Student: The target is a phage virion morphogenesis protein from Neisseriaceae, possibly a single domain of it.

Target sequence: MLTITSDDLGNVGQALRQLSGSLKNTRPLMRGIATLLENSTRKRFETKTAPDGSRWANWTPSTQRAYAKPIYRQRNKKRYVAALKPRSKERLMRDSSRLLRSLTRHATANLAQVGTNVVYAPHHQFGTKRMVARPMFGLSAQDSADIVDLLHDFVREQWEQS

Starting binder: NKEQKEELIKIYLAFAAQFLAEIKKERKKGKKKLSPPQRRPIRKFKKFLRSYVRKDPNSEGAKEAKKFLKEFEKLE

The predicted pose of the binder on its target:
Amino acid sequence: MLTITSDDLGNVGQALRQLSGSLKNTRPLMRGIATLLENSTRKRFETKTAPDGSRWANWTPSTQRAYAKPIYRQRNKKRYVAALKPRSKERLMRDSSRLLRSLTRHATANLAQVGTNVVYAPHHQFGTKRMVARPMFGLSAQDSADIVDLLHDFVREQWEQS
Amino acid sequence: NKEQKEELIKIYLAFAAQFLAEIKKERKKGKKKLSPPQRRPIRKFKKFLRSYVRKDPNSEGAKEAKKFLKEFEKLE
Repeated sequence: MLTITSDDLGNVGQALRQLSGSLKNTRPLMRGIATLLENSTRKRFETKTAPDGSRWANWTPSTQRAYAKPIYRQRNKKRYVAALKPRSKERLMRDSSRLLRSLTRHATANLAQVGTNVVYAPHHQFGTKRMVARPMFGLSAQDSADIVDLLHDFVREQWEQS
Repeated sequence: NKEQKEELIKIYLAFAAQFLAEIKKERKKGKKKLSPPQRRPIRKFKKFLRSYVRKDPNSEGAKEAKKFLKEFEKLE
């Protein structure tokens, strides 16, 4: 099982942990953060991008050529490479769709979490000897800004209610 | 109540400190300018802290808030 939690978010995560230990009624905030992380992760499957903004390997022309299988033809009794057939494209599409559909979110008063129990999810995230990483879980710069916006709204609401 | 507001400002200043630390960490790695996503949170911190300082200028929270306001202005 592969997850990302609010504890994995660096300095933002430390601030969230401090908040959850000091304030009451933080579960709705954590739900909002979990929803944000899930939506951001789902969008990465649409854009084929990692949290740092780089493109996933399978959608660049050089990556497709690196995994491609040669299709041989004969002309005048000589074999030559007539085309390159992308290997595993159909499998990668199917595996990514199952992984996308498996995403779930969870929240408590002190934790926001997005995860999947699909057994090959770590291979997608970190790669293997045979598969280049296609990171989906992580904190983008936009995610950090959106989380701070949620924190700001939460603090302002508590301020006005006190 | 006043106790709740004092706790809230302490937590809010801790968030500002953590966000500022993240930006300073990036600058040590050679990033010189704020990214577009970082500018909005900084504006929101500045707006809230300025309002807080205006309403309660002599508190210990206001002293810390003024320090963070100066730090955020240096980044821009």

All structures and outcomes here come from computational prediction, not from measurement.

Is N1Y with F48I likely to strengthen binding?

Tutor: No, it probably weakens it greatly. The binder's Asn1 only grazes target Ser162, while Phe48, in its second helix, rests against target Trp159. The mutant has no reliably predicted placement. Losing that aromatic pairing may matter, but neither edit is tested alone.

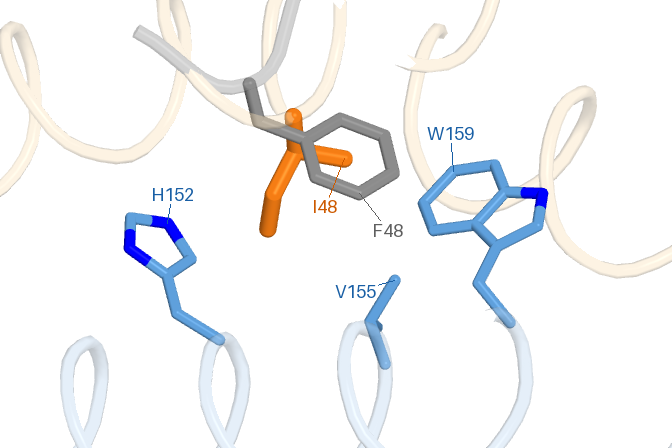
F48I near target His152, Val155 and Trp159, with the old side chain gray, the new one orange and target residues blue. Throughout, dashed lines are the polar contacts of just the one model drawn; some don't hold up in repeat predictions, and the text doesn't count them.

Student: After P41F and F48L, does binding go down?

Tutor: No, it is predicted to stay about level. In the binder's second helix, Phe41 keeps proline's contacts with target Ala145 and Val148 and adds Asp149. Leu48 still meets target Trp159 and also reaches His152, Val155 and Arg156, so this position need not be aromatic. Contacts lost elsewhere may offset the gains.

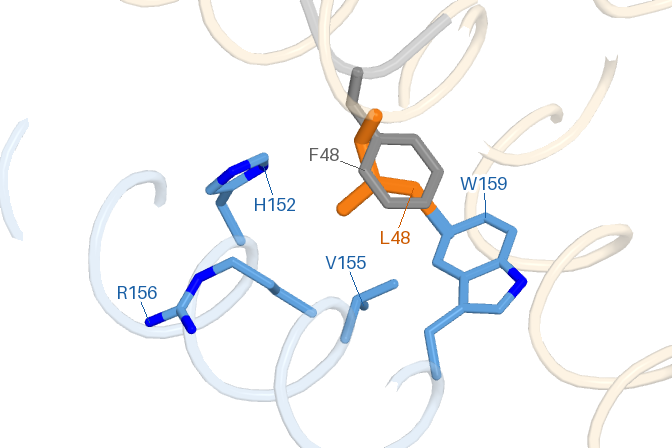
F48L with target His152, Val155, Arg156 and Trp159.

Student: Evaluate F15M with P37K: better binder, worse binder, or equivalent?

Tutor: Roughly equivalent, as modelled. In the binder's first helix, Met15 retains phenylalanine's contact with target Leu151 but trades Ala15 for His152. In the second, Lys37 gives up proline's contact with target Ala141 and forms a salt bridge to Asp146. The new charge pair brings no net benefit in this combination.

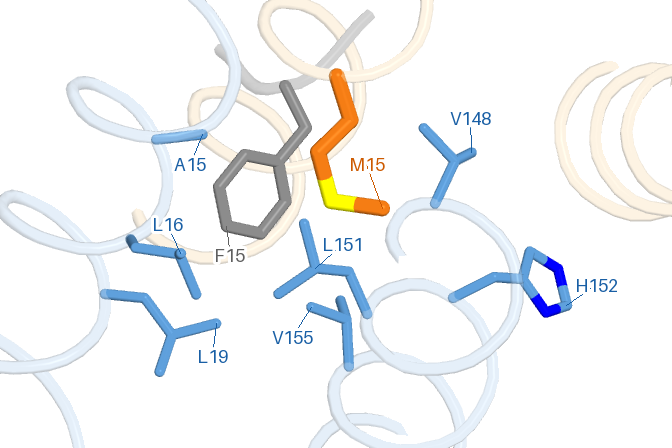
F15M among target Ala15, Leu19, Leu151, His152 and Val155.

Student: Would dropping E7F with Q18G from the panel mean missing a better binder?

Tutor: No, it is expected to bind about the same. Both sit in the binder's first helix. Phe7 lies against target Ser22 and Leu23, which glutamate hardly reaches. Gly18 loses glutamine's packing on target Asn11 and Ala15, and a backbone hydrogen bond with Asn11. A gain and a loss may be cancelling.

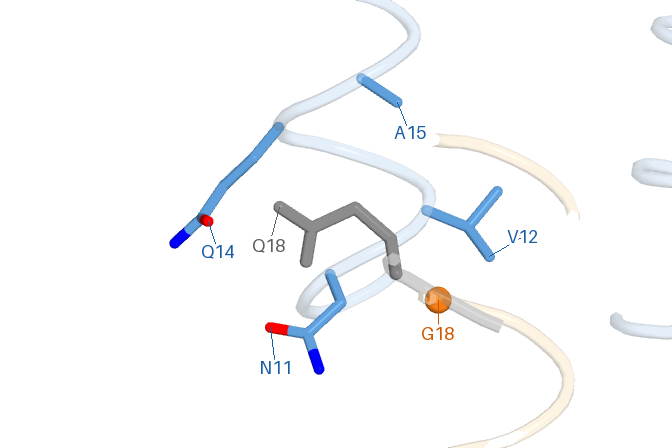
Q18G beside target Asn11, Val12, Gln14 and Ala15.

Student: For K5L with F48Y, which way does binding move, if at all?

Tutor: Downward: predicted binding deteriorates. Early in the binder's first helix, Leu5 keeps lysine's contact with target Trp159 but loses Ser162. Tyr48 leaves Trp159 for target His152 and Arg156. Its hydroxyl may favor those polar neighbors, though either edit could cause the decline.

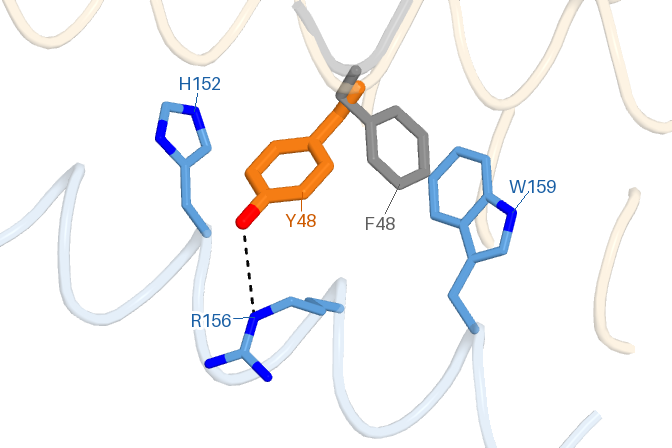
F48Y with target His152, Arg156 and Trp159.

Student: Is Y12Q with P41I likely to strengthen binding?

Tutor: Yes, likely. In the binder's first helix, Gln12 preserves tyrosine's hydrogen bond to target His152 and its packing on His152 and Val155, and also bonds to the His152 backbone. A flexible amide can both donate and accept hydrogen bonds, which plausibly suits this spot. Ile41 stays on target Ala145 and exchanges Val148 for Asp149; replacing proline may also steady the helix. The edits share the credit, and this mutant becomes the parent sequence.

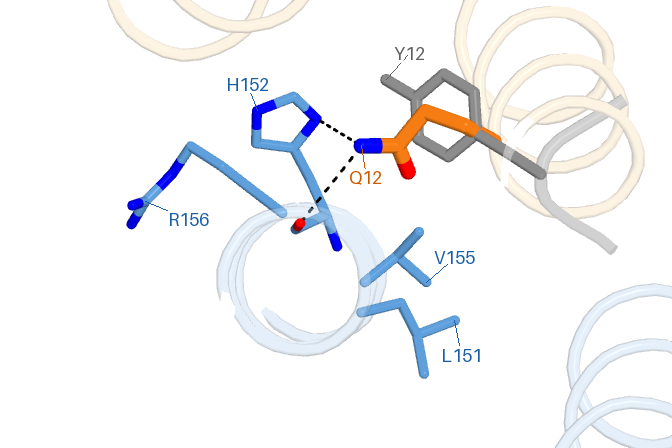
Y12Q with target Leu151, His152, Val155 and Arg156.

Student: Does binding fall after I11Q and K31Q?

Tutor: No, it is predicted to rise instead. In the binder's first helix, Gln11 keeps isoleucine's contact with target Leu19 but loses Leu23. Binder position 31, in a loop, makes no lasting target contact with either side chain. The contacts do not explain the gain. Both edits join the parent sequence.

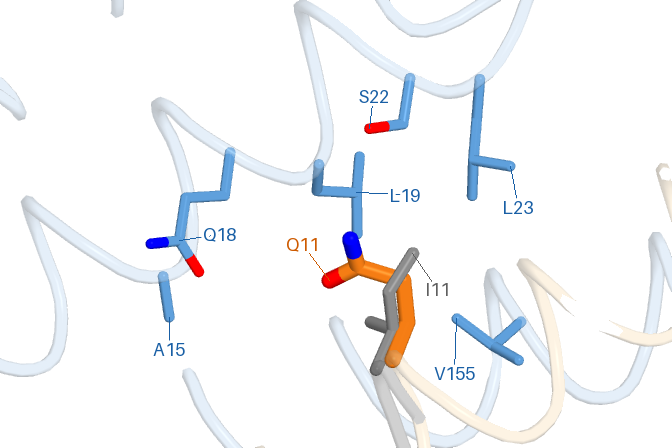
I11Q near target Gln18, Leu19, Ser22 and Leu23.

Student: How does F19Y with R40K compare: better, worse, or equivalent?

Tutor: About equivalent in the prediction. Tyr19, in the binder's first helix, covers target Val148 as phenylalanine does. Lys40, in the second, forms a salt bridge with target Asp149, which arginine only brushes in the current parent. Keeping the ring and the positive charge seems to preserve their roles.

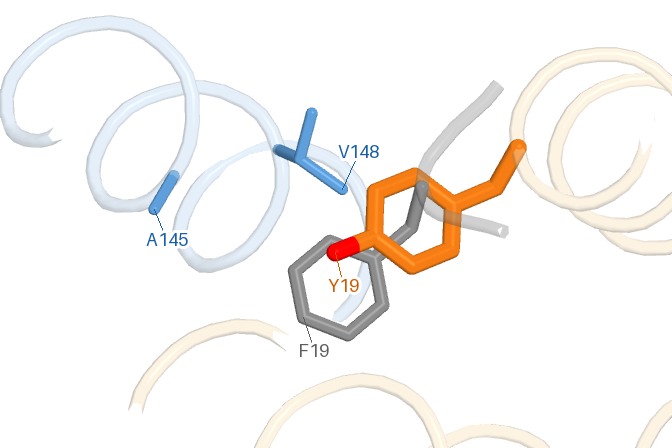
F19Y with target Ala145 and Val148.

Student: Would I miss a better binder by leaving out F19L with F45L?

Tutor: No, drop it; predicted binding declines sharply. The binder's Phe19 and Phe45 converge on target Val148, one from each helix. Neither leucine holds that contact, and Leu45 scarcely reaches target His152, where the ring packed. Binder Gln12 also loses its bond to the His152 backbone. Leucine is hydrophobic, but two of them seem too small to fill this space.

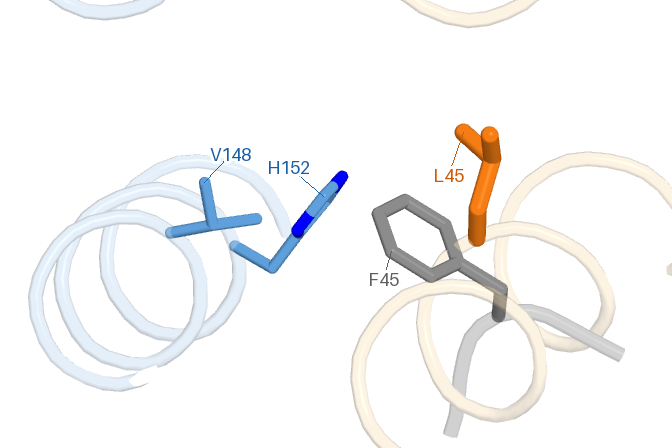
F45L with target Val148 and His152.

Student: What is the direction of any change in binding for I9L with Y52L?

Tutor: Steeply downward, by prediction. Ile9, in the binder's first helix, just skims target Trp159, whereas Tyr52, in the second, packs against it. No dependable complex emerges for the mutant. I suspect the lost tyrosine ring, although position 9 could contribute.

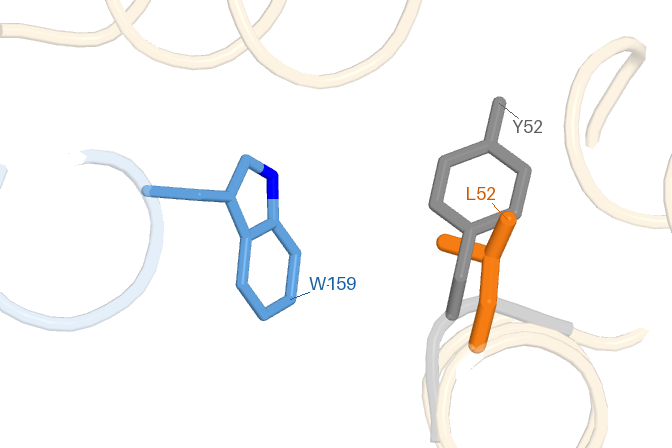
Y52L beside target Trp159.

Student: Should E26Q with K44R strengthen binding?

Tutor: No, it is probably neutral. Gln26, in the binder's first helix, loses glutamate's faint contact with target Ala141. In the second helix, Lys44 forms salt bridges with target Asp149 and Asp153 and leans on His152, while Arg44 engages only Asp149. A positive charge beside this acidic patch appears to suffice.

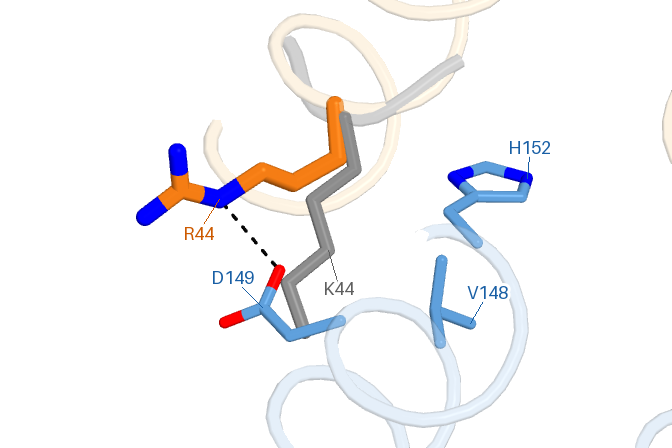
K44R with target Val148, Asp149 and His152, the old binder laid onto the new pose.

Student: With K44F and F48V, is binding reduced?

Tutor: Yes, it is predicted to drop a long way. Phenylalanine cannot replace the salt bridges from binder Lys44 to target Asp149 and Asp153. Valine is much shorter than binder Phe48, which now spans target His152, Arg156 and Trp159. Either loss could be responsible; the mutant's placement is too uncertain to show new contacts.

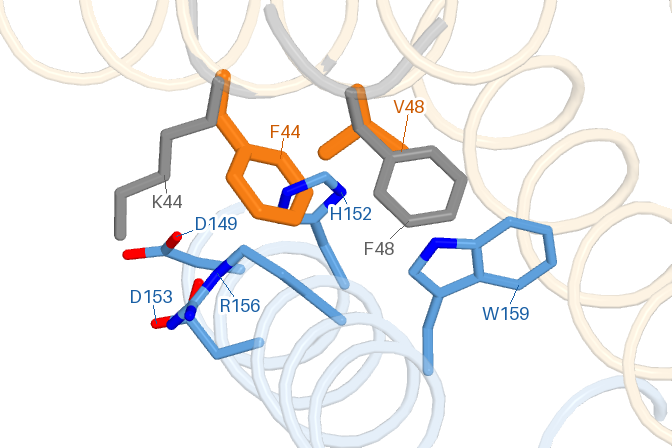
K44F and F48V laid onto the earlier design's pose, with target Asp149, His152, Asp153, Arg156 and Trp159.

Student: Is L8F with F48R better, worse, or equivalent?

Tutor: A much worse binder, as computed, with no trustworthy docking position. Leu8, in the binder's first helix, nestles among target Leu23, Val155, Gln158 and Trp159, where a ring might be too bulky. Arg48 would bring a positive charge near target Arg156. Both explanations are inferences from the parent sequence's contacts.

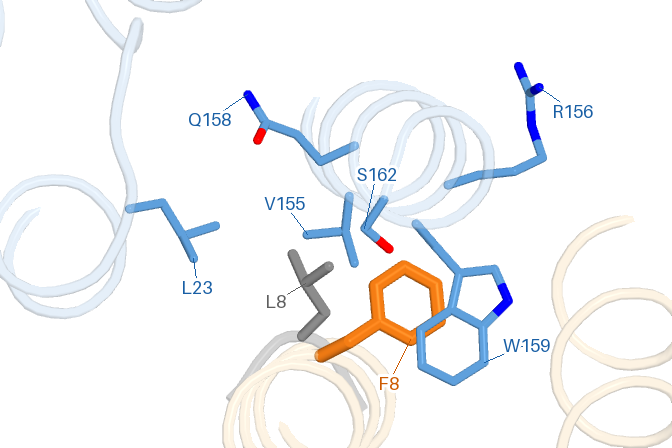
L8F laid onto the earlier design's pose, among target Leu23, Val155, Gln158 and Trp159.

Student: I'm tempted to drop F15W with Y52F. Would that cost me a better binder?

Tutor: No, binding is expected to decline greatly. Binder Trp15 keeps target Ala15 and Leu151 and gains Val148, but loses phenylalanine's contacts with Leu19 and Val155. Binder Phe52 still lies on target Trp159, as tyrosine does. That suggests tryptophan fits poorly between the target's helices, though the missing hydroxyl at 52 may also matter.

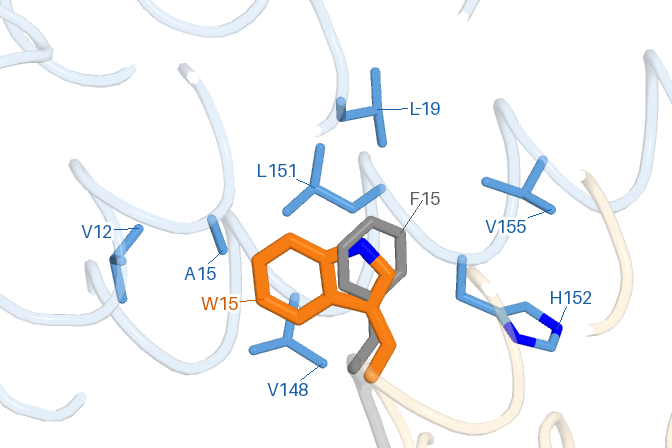
F15W among target Ala15, Leu19, Val148, Leu151 and Val155.

Student: For Q18W with F48V, does binding shift, and which way?

Tutor: Downward: modelled binding deteriorates greatly. Binder Trp18 extends glutamine's contact with target Asn11 to Val12, Ala15 and Val148. However, binder Val48 retains only target Arg156, losing His152 and Trp159, and binder Leu8 slips off target Leu23 and Val155. Extra packing at one end apparently cannot compensate for loosening the other, and may even contribute to it.

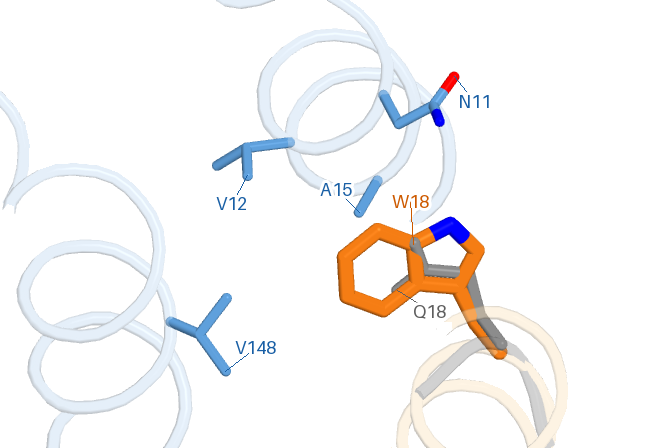
Q18W with target Asn11, Val12, Ala15 and Val148, the old binder laid onto the new pose.

Student: Is E7F with P37N likely to improve binding?

Tutor: Yes, likely. Binder Phe7 gives up glutamate's hydrogen bond to target Ser22 but spreads over Leu19, Ser22 and Leu23, a largely hydrophobic patch. Binder Asn37 hydrogen-bonds to target Asp146, where proline no longer makes a stable contact. E7F is neutral alongside Q18G, so I cannot credit it alone. Both edits enter the parent sequence.

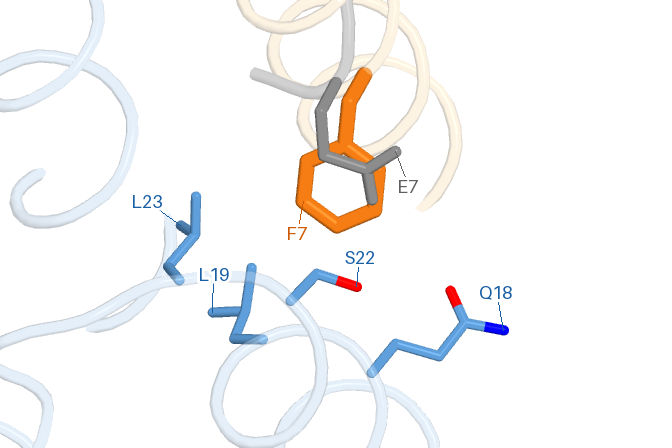
E7F with target Gln18, Leu19, Ser22 and Leu23.

Student: After E26R and R40Q, does binding go down?

Tutor: Yes, the prediction is a large fall. Binder Arg26 touches target Ala141, as glutamate does in this parent. Binder Gln40 loses arginine's salt bridge to target Asp149 and finds no replacement. Since lysine is tolerated at 40, the missing charge is a plausible cause, though the charge reversal at 26 could also hurt.

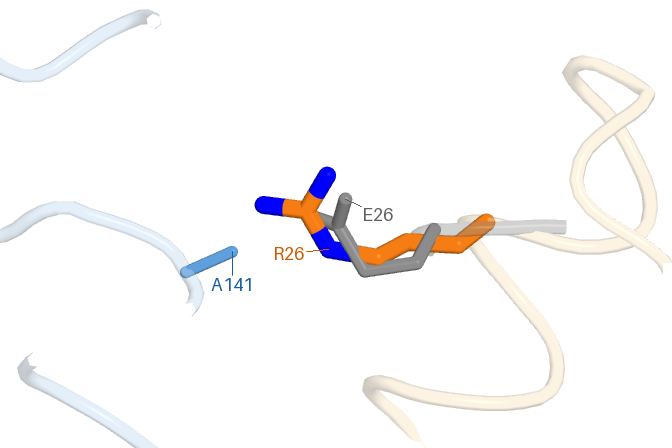
E26R beside target Ala141.

Student: Which design comes out best overall?

Tutor: The one carrying E7F, I11Q, Y12Q, K31Q, P37N and P41I. It has a confidently modelled interface and is predicted to bind far better than the starting binder.

Final sequence: NKEQKEFLIKQQLAFAAQFLAEIKKERKKGQKKLSPNQRRIIRKFKKFLRSYVRKDPNSEGAKEAKKFLKEFEKLE

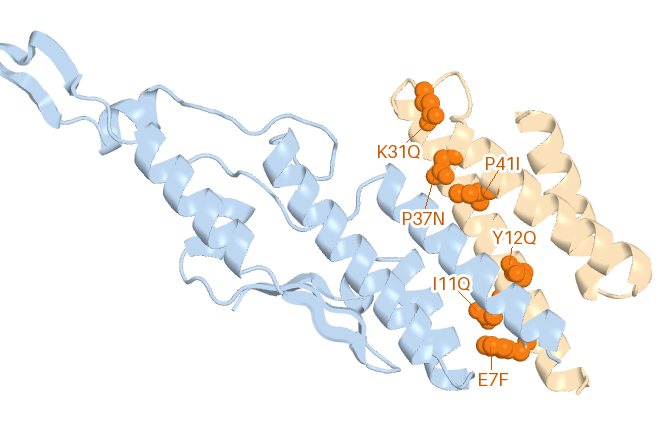
The final complex, with the target pale blue, the binder pale orange and side chains that differ from the start as orange spheres.

Student: What does this target want from a binder?

Tutor: With the caution that every edit comes paired, the predictions favor a well-fitted hydrophobic core. Binder Leu8 and Phe15 fill the space between the target's helices, with Phe7 over target Leu19 and Leu23. Rings at binder positions 19 and 45 cover target Val148. Binder Phe48 and Tyr52 meet target Trp159, with leucine tolerated at 48.

Around that core, they favor binder Gln12 bonding to target His152, Asn37 bonding to target Asp146, and positive charges at 40 and 44 facing target Asp149 and Asp153. Binder Gln11 and Ile41 also belong to the favored combinations.

They argue against enlarging binder positions 8 or 15, shrinking 19 and 45 together, replacing Tyr52, or removing the charge at 40 or 44. At 48, mutants with isoleucine, valine, tyrosine or arginine are all predicted to bind less well.